A tryptophan flanked by a histidine and a proline lies on a strand of the target, an SRPBCC family protein from Nocardioidaceae. Around it, the site mixes aliphatic side chains with lysines and arginines. The binder is a 69-residue minibinder with three helices.

Target sequence: MNRTVIEASIEIDAPPNEVWDVVSDLKRMGEWSPQCRKMIILGREVKKGTRTLNINRAGKLHWPTTAKVTEFEPNKKLAFRIVENRTIWTYELEPTATGTKLTESRKAPNGVSRPSNFATERGMGGIDKFEASLERGIKKTLARIKSEVETD

Starting design: SRREALEEELLDIVEENGGTMGRAAIEDRERYGDDDDDDDDAIMEKVRALLKDDPPKGERFVELIRALQ

The two are predicted to dock like this:
């Protein structure tokens, strides 16, 4: 089944501004996300409208995509749209009694684009395996961000 | 500025070739093993090879990535 939204959350024992400083530094995304080998910022800073070049990873496969930052609300929300497959990645921060709830989601309205969906089916063992791999990747990304933020 | 021009050229290459590069990555998967911890130079060679039908553009694409990262 092709899921339109894949998401997970994690509780981080730090205030939203400390979580934000790690999450919004998009050039470090490759340190957190197993699907991201490298995220190159095009421009001087990350803000709404900033473009990036992403080098993606799935096993031995590597390929580029580009993104545009569509939402940038400090300490609250960051989103970017992957141009080639029209998916949207979102990071939302909610203050909690003990810190911050960080939610990472990927939205694929009506599935991925035709070229990207074709590549996924051929290169990644079909849509079902791809979606399960994305969910595991989201959870790992969140855990790595938590570890970074909570390390002095 | 020169950096902005390079950024635009890079984006143009991906916009013009994105579907082709995705297809080439799939075609090349059987040449690589299961797990790969390649360094940046090896990754750039994989990316360059995605434009194998236009080798000068593949070389330019990697040159732009290195200049902008």
């Amino acid at each position: 089944m092709n899921r339109t939204v894949i998401e997970a959350s994690i509780e981080i024992d730090a205030p939203p501004n400390e979580v934000w400083d790690v999450v919004s530094d998009l050039k470090r995304m490759g340190e957190w996300s197993p699907q991201c080998r490298k995220m190159i910022i095009l421009g001087r800073e990350v803000k709404k409208g900033t473009r990036t070049l992403n080098i993606n990873r799935a096993g031995k496969l590597h390929w580029p995509t580009t993104a545009k930052v569509t939402e940038f609300e400090p300490n609250k929300k960051l989103a970017f749209r992957i141009v080639e497959n029209r998916t949207i990645w979102t990071y939302e921060l909610e203050p909690t009694a003990t810190g911050t709830k960080l939610t990472e989601s990927r939205k694929a309205p009506n599935g991925v684009s035709r070229p990207s969906n074709f590549a996924t089916e051929r290169g990644m063992g079909g849509i079902d395996k791809f979606e399960a791999s994305l969910e595991r990747g989201i959870k790992k990304t969140l855990a790595r961000i938590k570890s970074e933020v909570e390390t002095d | 500025s020169r950096r902005e021009a390079l950024e635009e050229e890079l984006l143009d290459i991906v916009e013009e070739n994105g579907g082709t590069m995705g297809r080439a990555a799939i075609e090349d998967r059987e040449r690589y093993g299961d797990d790969d911890d390649d360094d940046d130079d090896a990754i750039m060679e994989k990316v360059r090879a995605l434009l194998k039908d236009d080798p000068p553009k593949g070389e330019r694409f990697v040159e732009l990535i290195r200049a902008l990262q």

All structures here are computed, and each change in binding reflects how a structure prediction model rates that variant's interface, not a measurement.

The first design changes valine 47 to leucine in the binder's second helix, and it scores above the starting design. Valine reaches target Ile55, while leucine also meets target Trp63. The extra carbon probably fills hydrophobic space between them. Leu47 is carried forward.

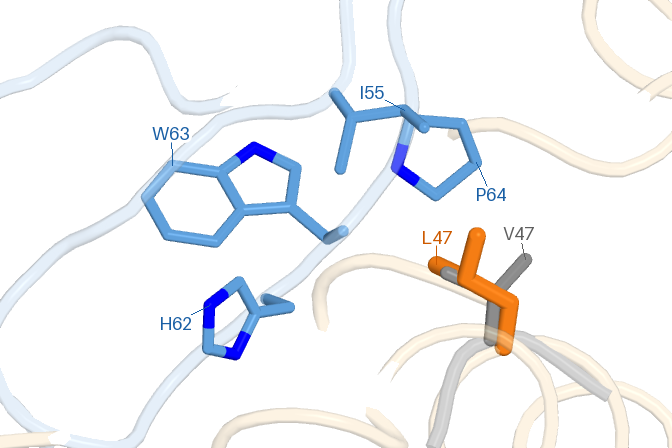
Valine 47 (gray, old) to leucine (orange, new), with target Ile55, His62, Trp63 and Pro64 in blue. Dashes in these pictures mark polar contacts in a single prediction; the description keeps to bonds found in a majority of the models.

Changing leucine 11 to phenylalanine, aspartate 36 to serine, aspartate 38 to asparagine and leucine 47 to aspartate makes predicted binding far weaker than for the best design so far. The binder cannot be placed reliably. A charge facing target Ile55 and Trp63 is a plausible cause, though it is not tested alone.

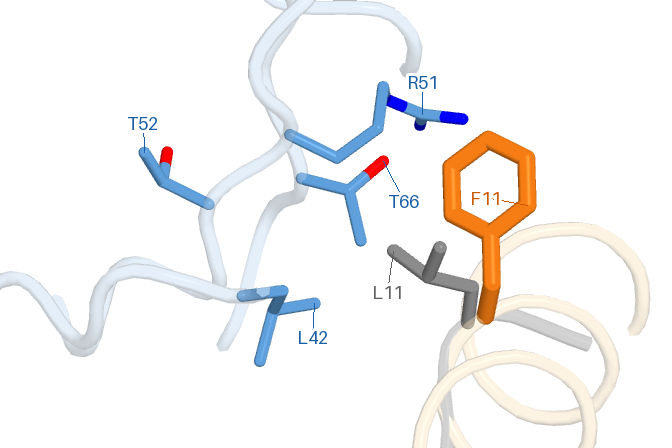
Leucine 11 to phenylalanine, overlaid on the earlier pose, with target Leu42, Arg51 and Thr66.

With leucine 10 to isoleucine and leucine 11 to methionine, both in the first helix, the design underperforms badly in silico. Position 10 still meets target Leu53, and position 11 still meets target Leu42, Arg51 and Thr66, but binder Ile65 loses target Leu53. Side-chain shape may matter here, although so small a contact change hardly explains the drop.

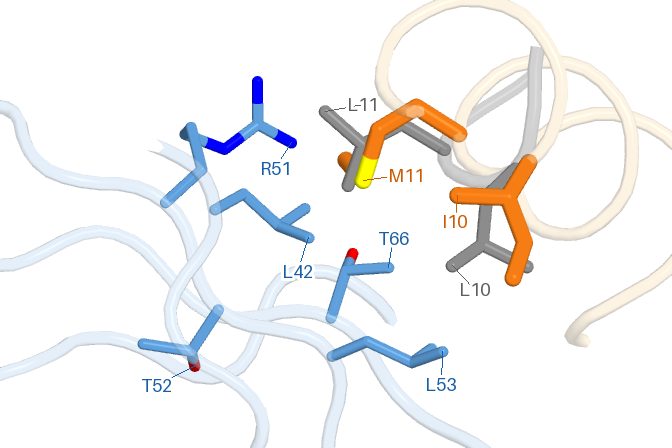
Leucine 10 to isoleucine and leucine 11 to methionine, with target Leu42, Arg51, Leu53 and Thr66.

A design combining arginine 3 to lysine, arginine 29 to tyrosine, isoleucine 65 to threonine and leucine 68 to lysine scores far below the best design so far. No dependable complex emerges. Binder Ile65 and Leu68 previously faced target Leu53 and Ile40, so polar replacements may spoil the third helix's hydrophobic face.

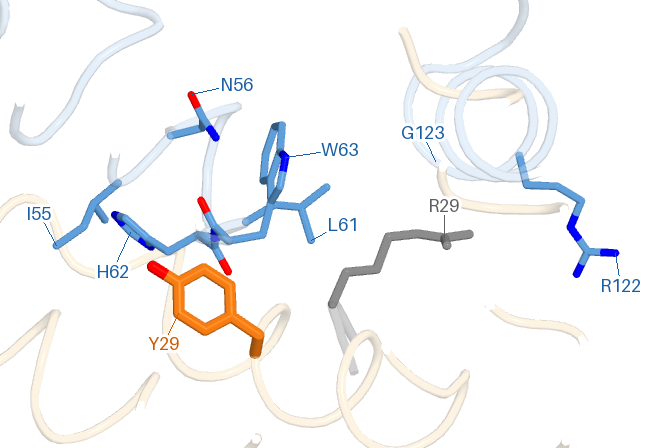
Arginine 29 to tyrosine, overlaid on the earlier pose, with target Leu61, Arg122 and Gly123.

Substituting aspartate 28 to asparagine and tyrosine 32 to phenylalanine gives stronger predicted binding. Neither new residue, in the first helix and the following loop respectively, holds a steady contact with the target, and Tyr32 had only grazed target Lys60. Binder Ile26 shifts from target Ala119 to Phe118, but the contacts do not clearly explain the gain. Both substitutions are kept.

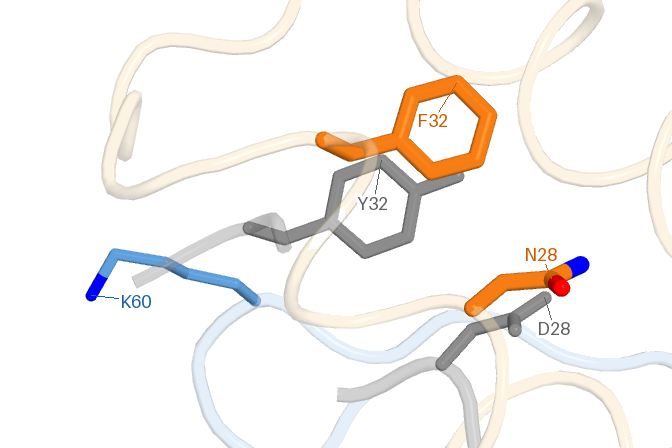
Aspartate 28 to asparagine and tyrosine 32 to phenylalanine, with target Lys60.

The pairing of aspartate 36 to glutamate with lysine 46 to glutamate scores below the best design so far. Loop position 36 has no lasting contact either way. In the second helix, Glu46 gains hydrogen bonds to target His62 but gives up the one lysine made to the backbone of target Lys60. Lysine can donate to a backbone carbonyl and glutamate cannot, which may account for the loss.

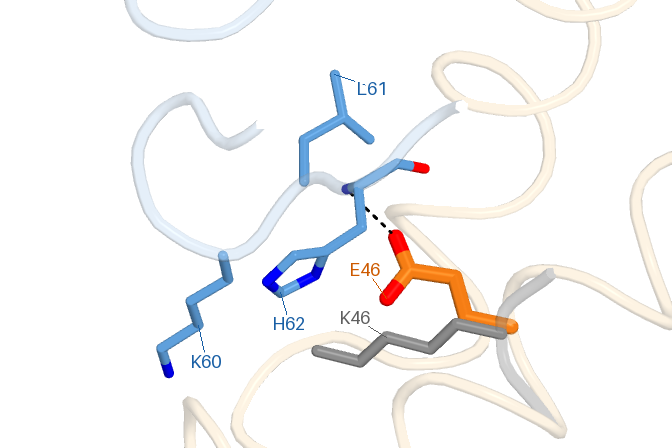
Lysine 46 to glutamate, with target Lys60, Leu61 and His62.

When the substitutions are glycine 22 to leucine, arginine 29 to tyrosine, lysine 46 to phenylalanine and isoleucine 65 to leucine, predicted binding is much weaker. Leu22 reaches target Trp63, Tyr29 adds target Lys60 and Leu65 adds target Ile55. However, position 46 loses its hydrogen bond, and binder Leu47 and Leu50 both leave Trp63. These losses seem to outweigh the additions.

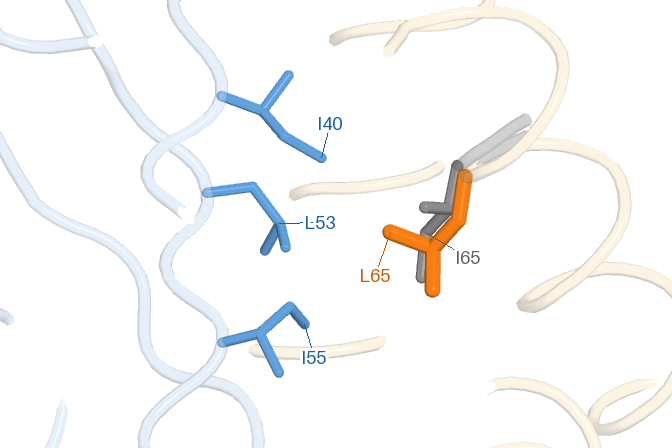
Isoleucine 65 to leucine, with target Ile40, Leu53 and Ile55.

On its own, glutamate 15 to glutamine scores about level with the best design so far. This first-helix glutamate only brushed target Glu84, whereas glutamine hydrogen-bonds to target Thr66 and rests against Val83. The added contacts bring no computed benefit, and the substitution is not adopted here.

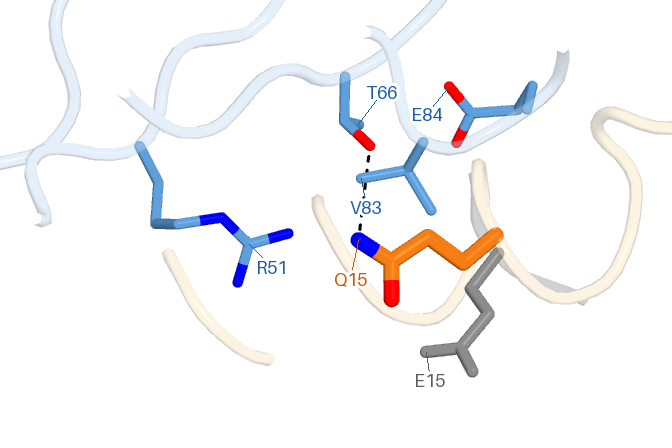
Glutamate 15 to glutamine, with target Thr66, Val83 and Glu84.

Together, arginine 3 to alanine, aspartate 34 to proline, aspartate 38 to glutamate and aspartate 39 to glutamate underperform by a wide margin in silico. Positions 3 and 34 lose faint contacts with target Ile41 and Lys60, while Glu38 gains a backbone hydrogen bond with target Arg37. Binder Lys46 loses its bond to the Lys60 backbone, perhaps because the binder's loop is reshaped.

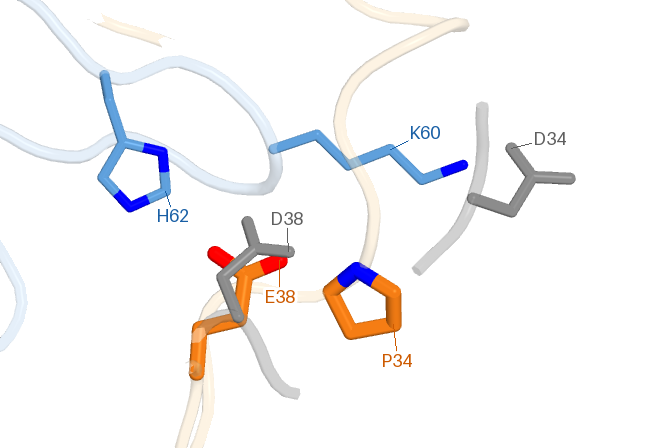
Aspartate 38 to glutamate and aspartate 34 to proline, with target Lys60 and His62.

The next design carries leucine 11 to alanine, valine 14 to isoleucine, glycine 22 to arginine and aspartate 34 to asparagine, and it scores far below the best design so far. Its placement is uncertain. Alanine is probably too short to span target Leu42, Arg51 and Thr66 as leucine did, and arginine may fit poorly beside target Trp63.

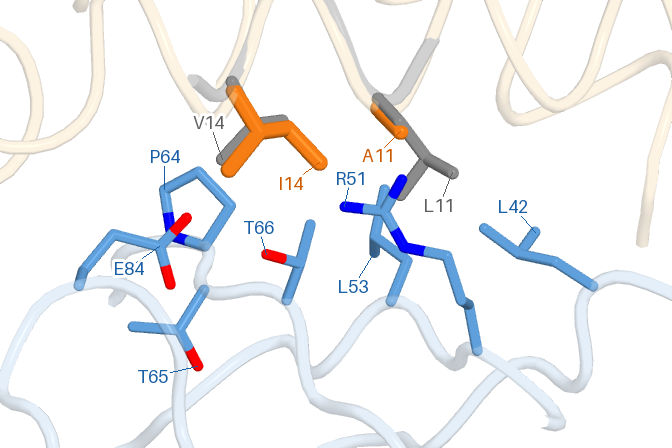
Valine 14 to isoleucine and leucine 11 to alanine, with target Leu42, Arg51, Pro64 and Thr66.

After leucine 10 to tyrosine and aspartate 35 to glutamate, predicted binding is far weaker. Tyr10 still lies against target Leu53, and position 35 loses a marginal contact with target Lys60. Binder Leu11, Ile26 and Ile65 part from target Arg51, Phe118 and Leu53 respectively, suggesting that the larger ring displaces the helices.

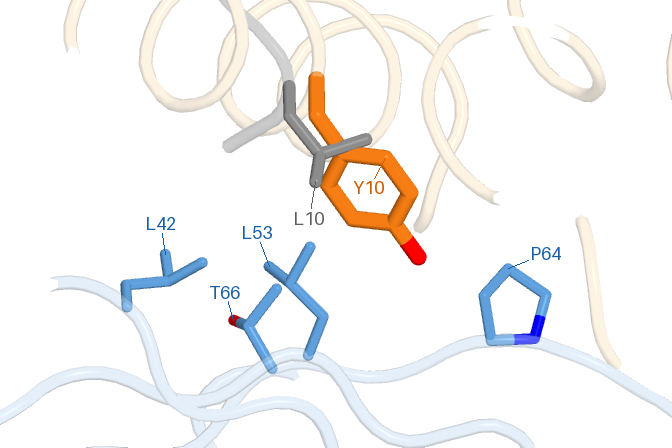
Leucine 10 to tyrosine, with target Leu42, Leu53, Pro64 and Thr66.

A design with aspartate 35 to lysine and leucine 68 to serine strongly underperforms in silico. The model finds no convincing arrangement for it. Lysine would put a like charge near target Lys60, and serine removes a hydrophobic group that skimmed target Ile40 and Leu42 and may support the binder's fold. Either could be responsible.

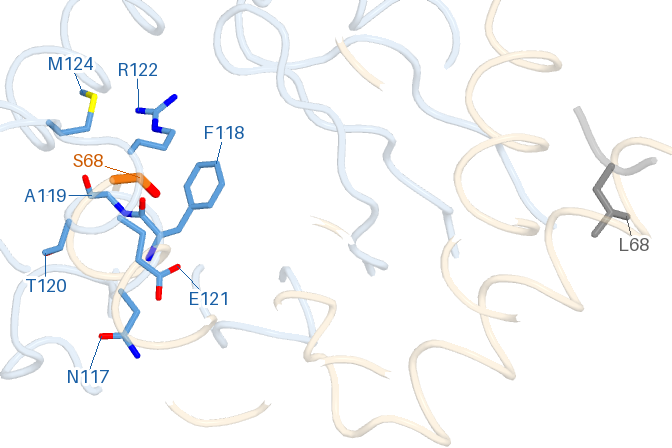
Leucine 68 to serine, overlaid on the earlier pose, with target Phe118, Ala119, Arg122 and Met124.

The single substitution lysine 46 to glycine scores below the best design so far. It removes the hydrogen bond to the target Lys60 backbone and the contact with target His62, and binder Ile26 loses target Phe118. This supports a role for the lysine side chain, although glycine may also loosen the helix.

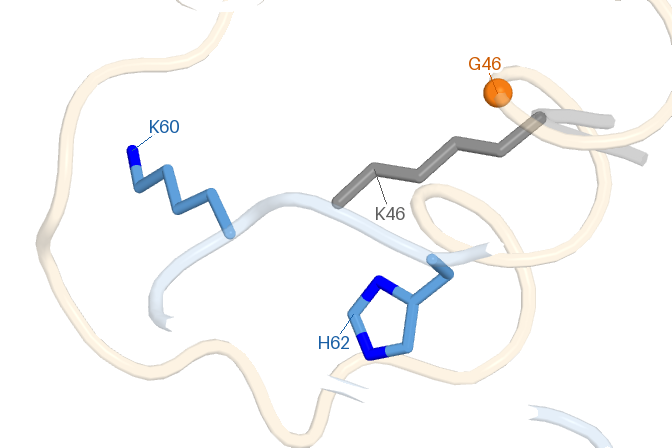
Lysine 46 to glycine, with target Lys60 and His62.

Combining glutamate 7 to tyrosine, glutamate 15 to leucine, aspartate 34 to glutamate and isoleucine 43 to tyrosine leaves predicted binding much weaker. The modelled complex is too uncertain to read. Glu7 had bonded to the backbone of target Gly43, and Ile43 had sat against target Arg37 and His62, so bulky rings may disrupt either spot.

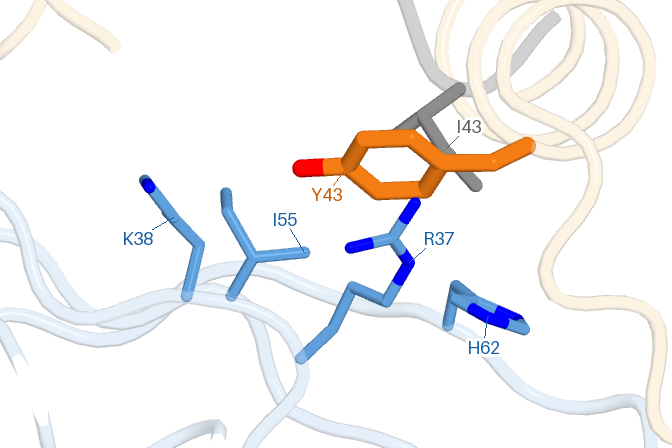
Isoleucine 43 to tyrosine, with target Arg37, Lys38, Ile55 and His62.

In the second helix, leucine 50 to methionine underperforms in silico. Methionine keeps target Trp63 and adds target Pro64, which binder Leu47 now also reaches. The contacts do not explain the decline, though the more flexible side chain may cost more to hold in place.

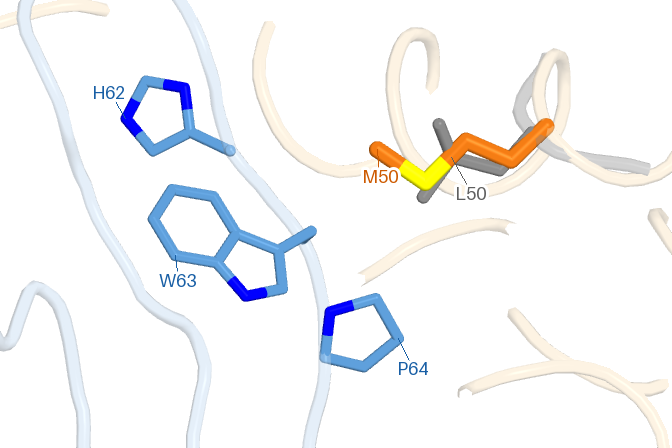
Leucine 50 to methionine, with target His62, Trp63 and Pro64.

Two first-helix substitutions, methionine 21 to leucine and isoleucine 26 to arginine, score far below the best design so far. Leu21 retains target Pro64, but position 26 trades target Phe118 and Arg122 for Leu61. Repulsion from Arg122 may turn the new arginine away from the target's helix. Binder Glu15 also gains target Thr66 and Val83 while nearing the like charge of Glu84.

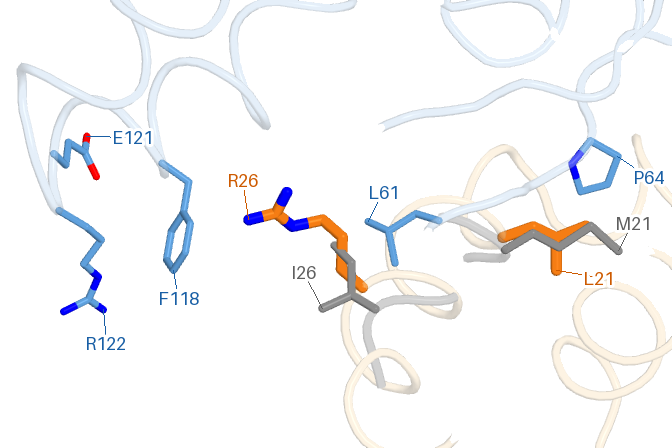
Isoleucine 26 to arginine and methionine 21 to leucine, with target Leu61, Pro64, Phe118 and Arg122.

A design combining glutamate 15 to glutamine, glycine 22 to leucine, aspartate 37 to tyrosine and isoleucine 43 to valine outperforms the best design so far in silico. Where glycine made only glancing contact, Leu22 bridges target Trp63, Ala119 and Met124. Binder Ile26 exchanges target Phe118 for Leu61, Ala119 and Gly123. Tyr37 gains target Lys60, Val43 keeps target His62 but releases Arg37, and Gln15 again meets target Thr66 and Val83.

Filling the hydrophobic gap between the target's strand and helix plausibly helps, but no single substitution can take the credit. Gln15 was neutral alone, and Leu22 also appeared in a much lower-scoring design that lacked Lys46. All four are carried forward.

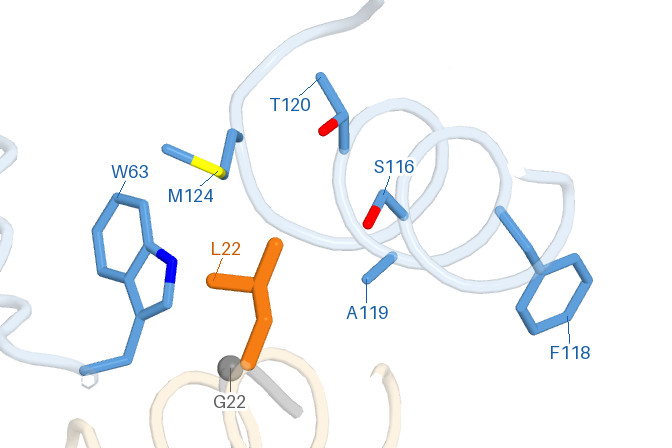
Glycine 22 to leucine, with target Trp63, Phe118, Ala119 and Met124.

Changing glutamate 8 to arginine in the first helix leaves predicted binding about the same. The salt bridge to target Arg51 disappears, as do the contacts of binder Gln15 with target Thr66 and Val83, so these interactions appear to contribute little. Glu8 stays.

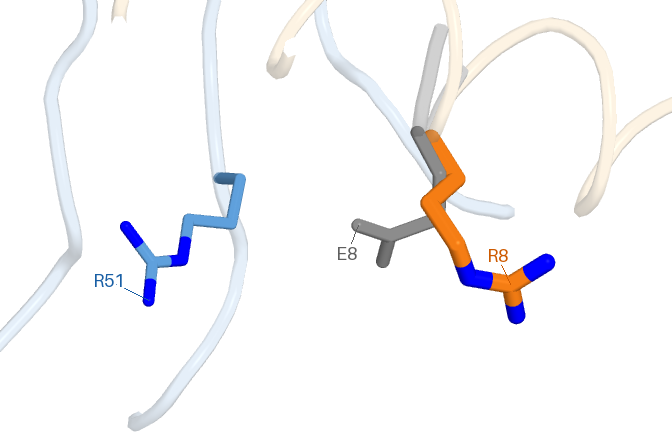
Glutamate 8 to arginine, with target Arg51.

The best design overall scores far above the starting design. It carries glutamate 15 to glutamine, glycine 22 to leucine, aspartate 28 to asparagine, tyrosine 32 to phenylalanine, aspartate 37 to tyrosine, isoleucine 43 to valine and valine 47 to leucine.

Final design: SRREALEEELLDIVQENGGTMLRAAIENRERFGDDDYDDDDAVMEKLRALLKDDPPKGERFVELIRALQ

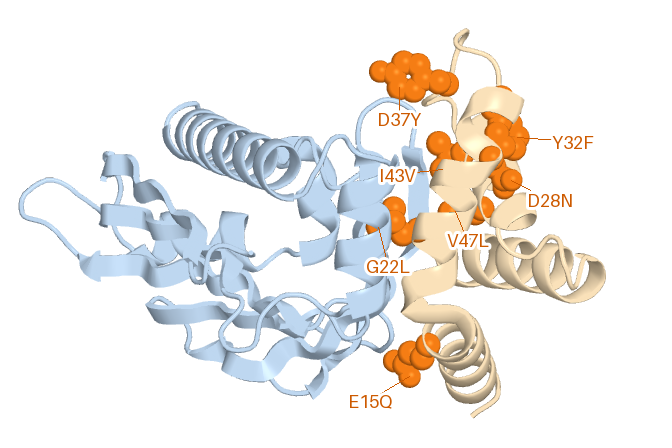
The whole final complex, with the target in pale blue, the binder in pale orange and side chains that differ from the start as orange spheres.

The predictions favor a binder that surrounds target Trp63 and Pro64 with well-fitted aliphatic side chains. The clearest evidence is in the binder's second helix, where leucine is preferred to valine at 47 and to methionine at 50. Lysine is favored at 46, where it lies against target His62 and bonds to the Lys60 backbone, and every design replacing it scores lower.

With less certainty, because they change only in combinations, the predictions also favor leucines at binder positions 10 and 11 against target Leu53, Leu42 and Thr66, and aliphatic residues at 22 and 26 toward target Ala119 and Met124. The best design keeps a largely acidic loop near target Arg37, Arg57 and Lys60, whereas the polar contacts at binder positions 8 and 15 appear optional. Changes to avoid, on the same combined evidence, are charged or polar residues at binder positions 26, 47, 65 and 68, and aromatic rings at 10, 11 and 43. Added contacts alone do not ensure stronger predicted binding.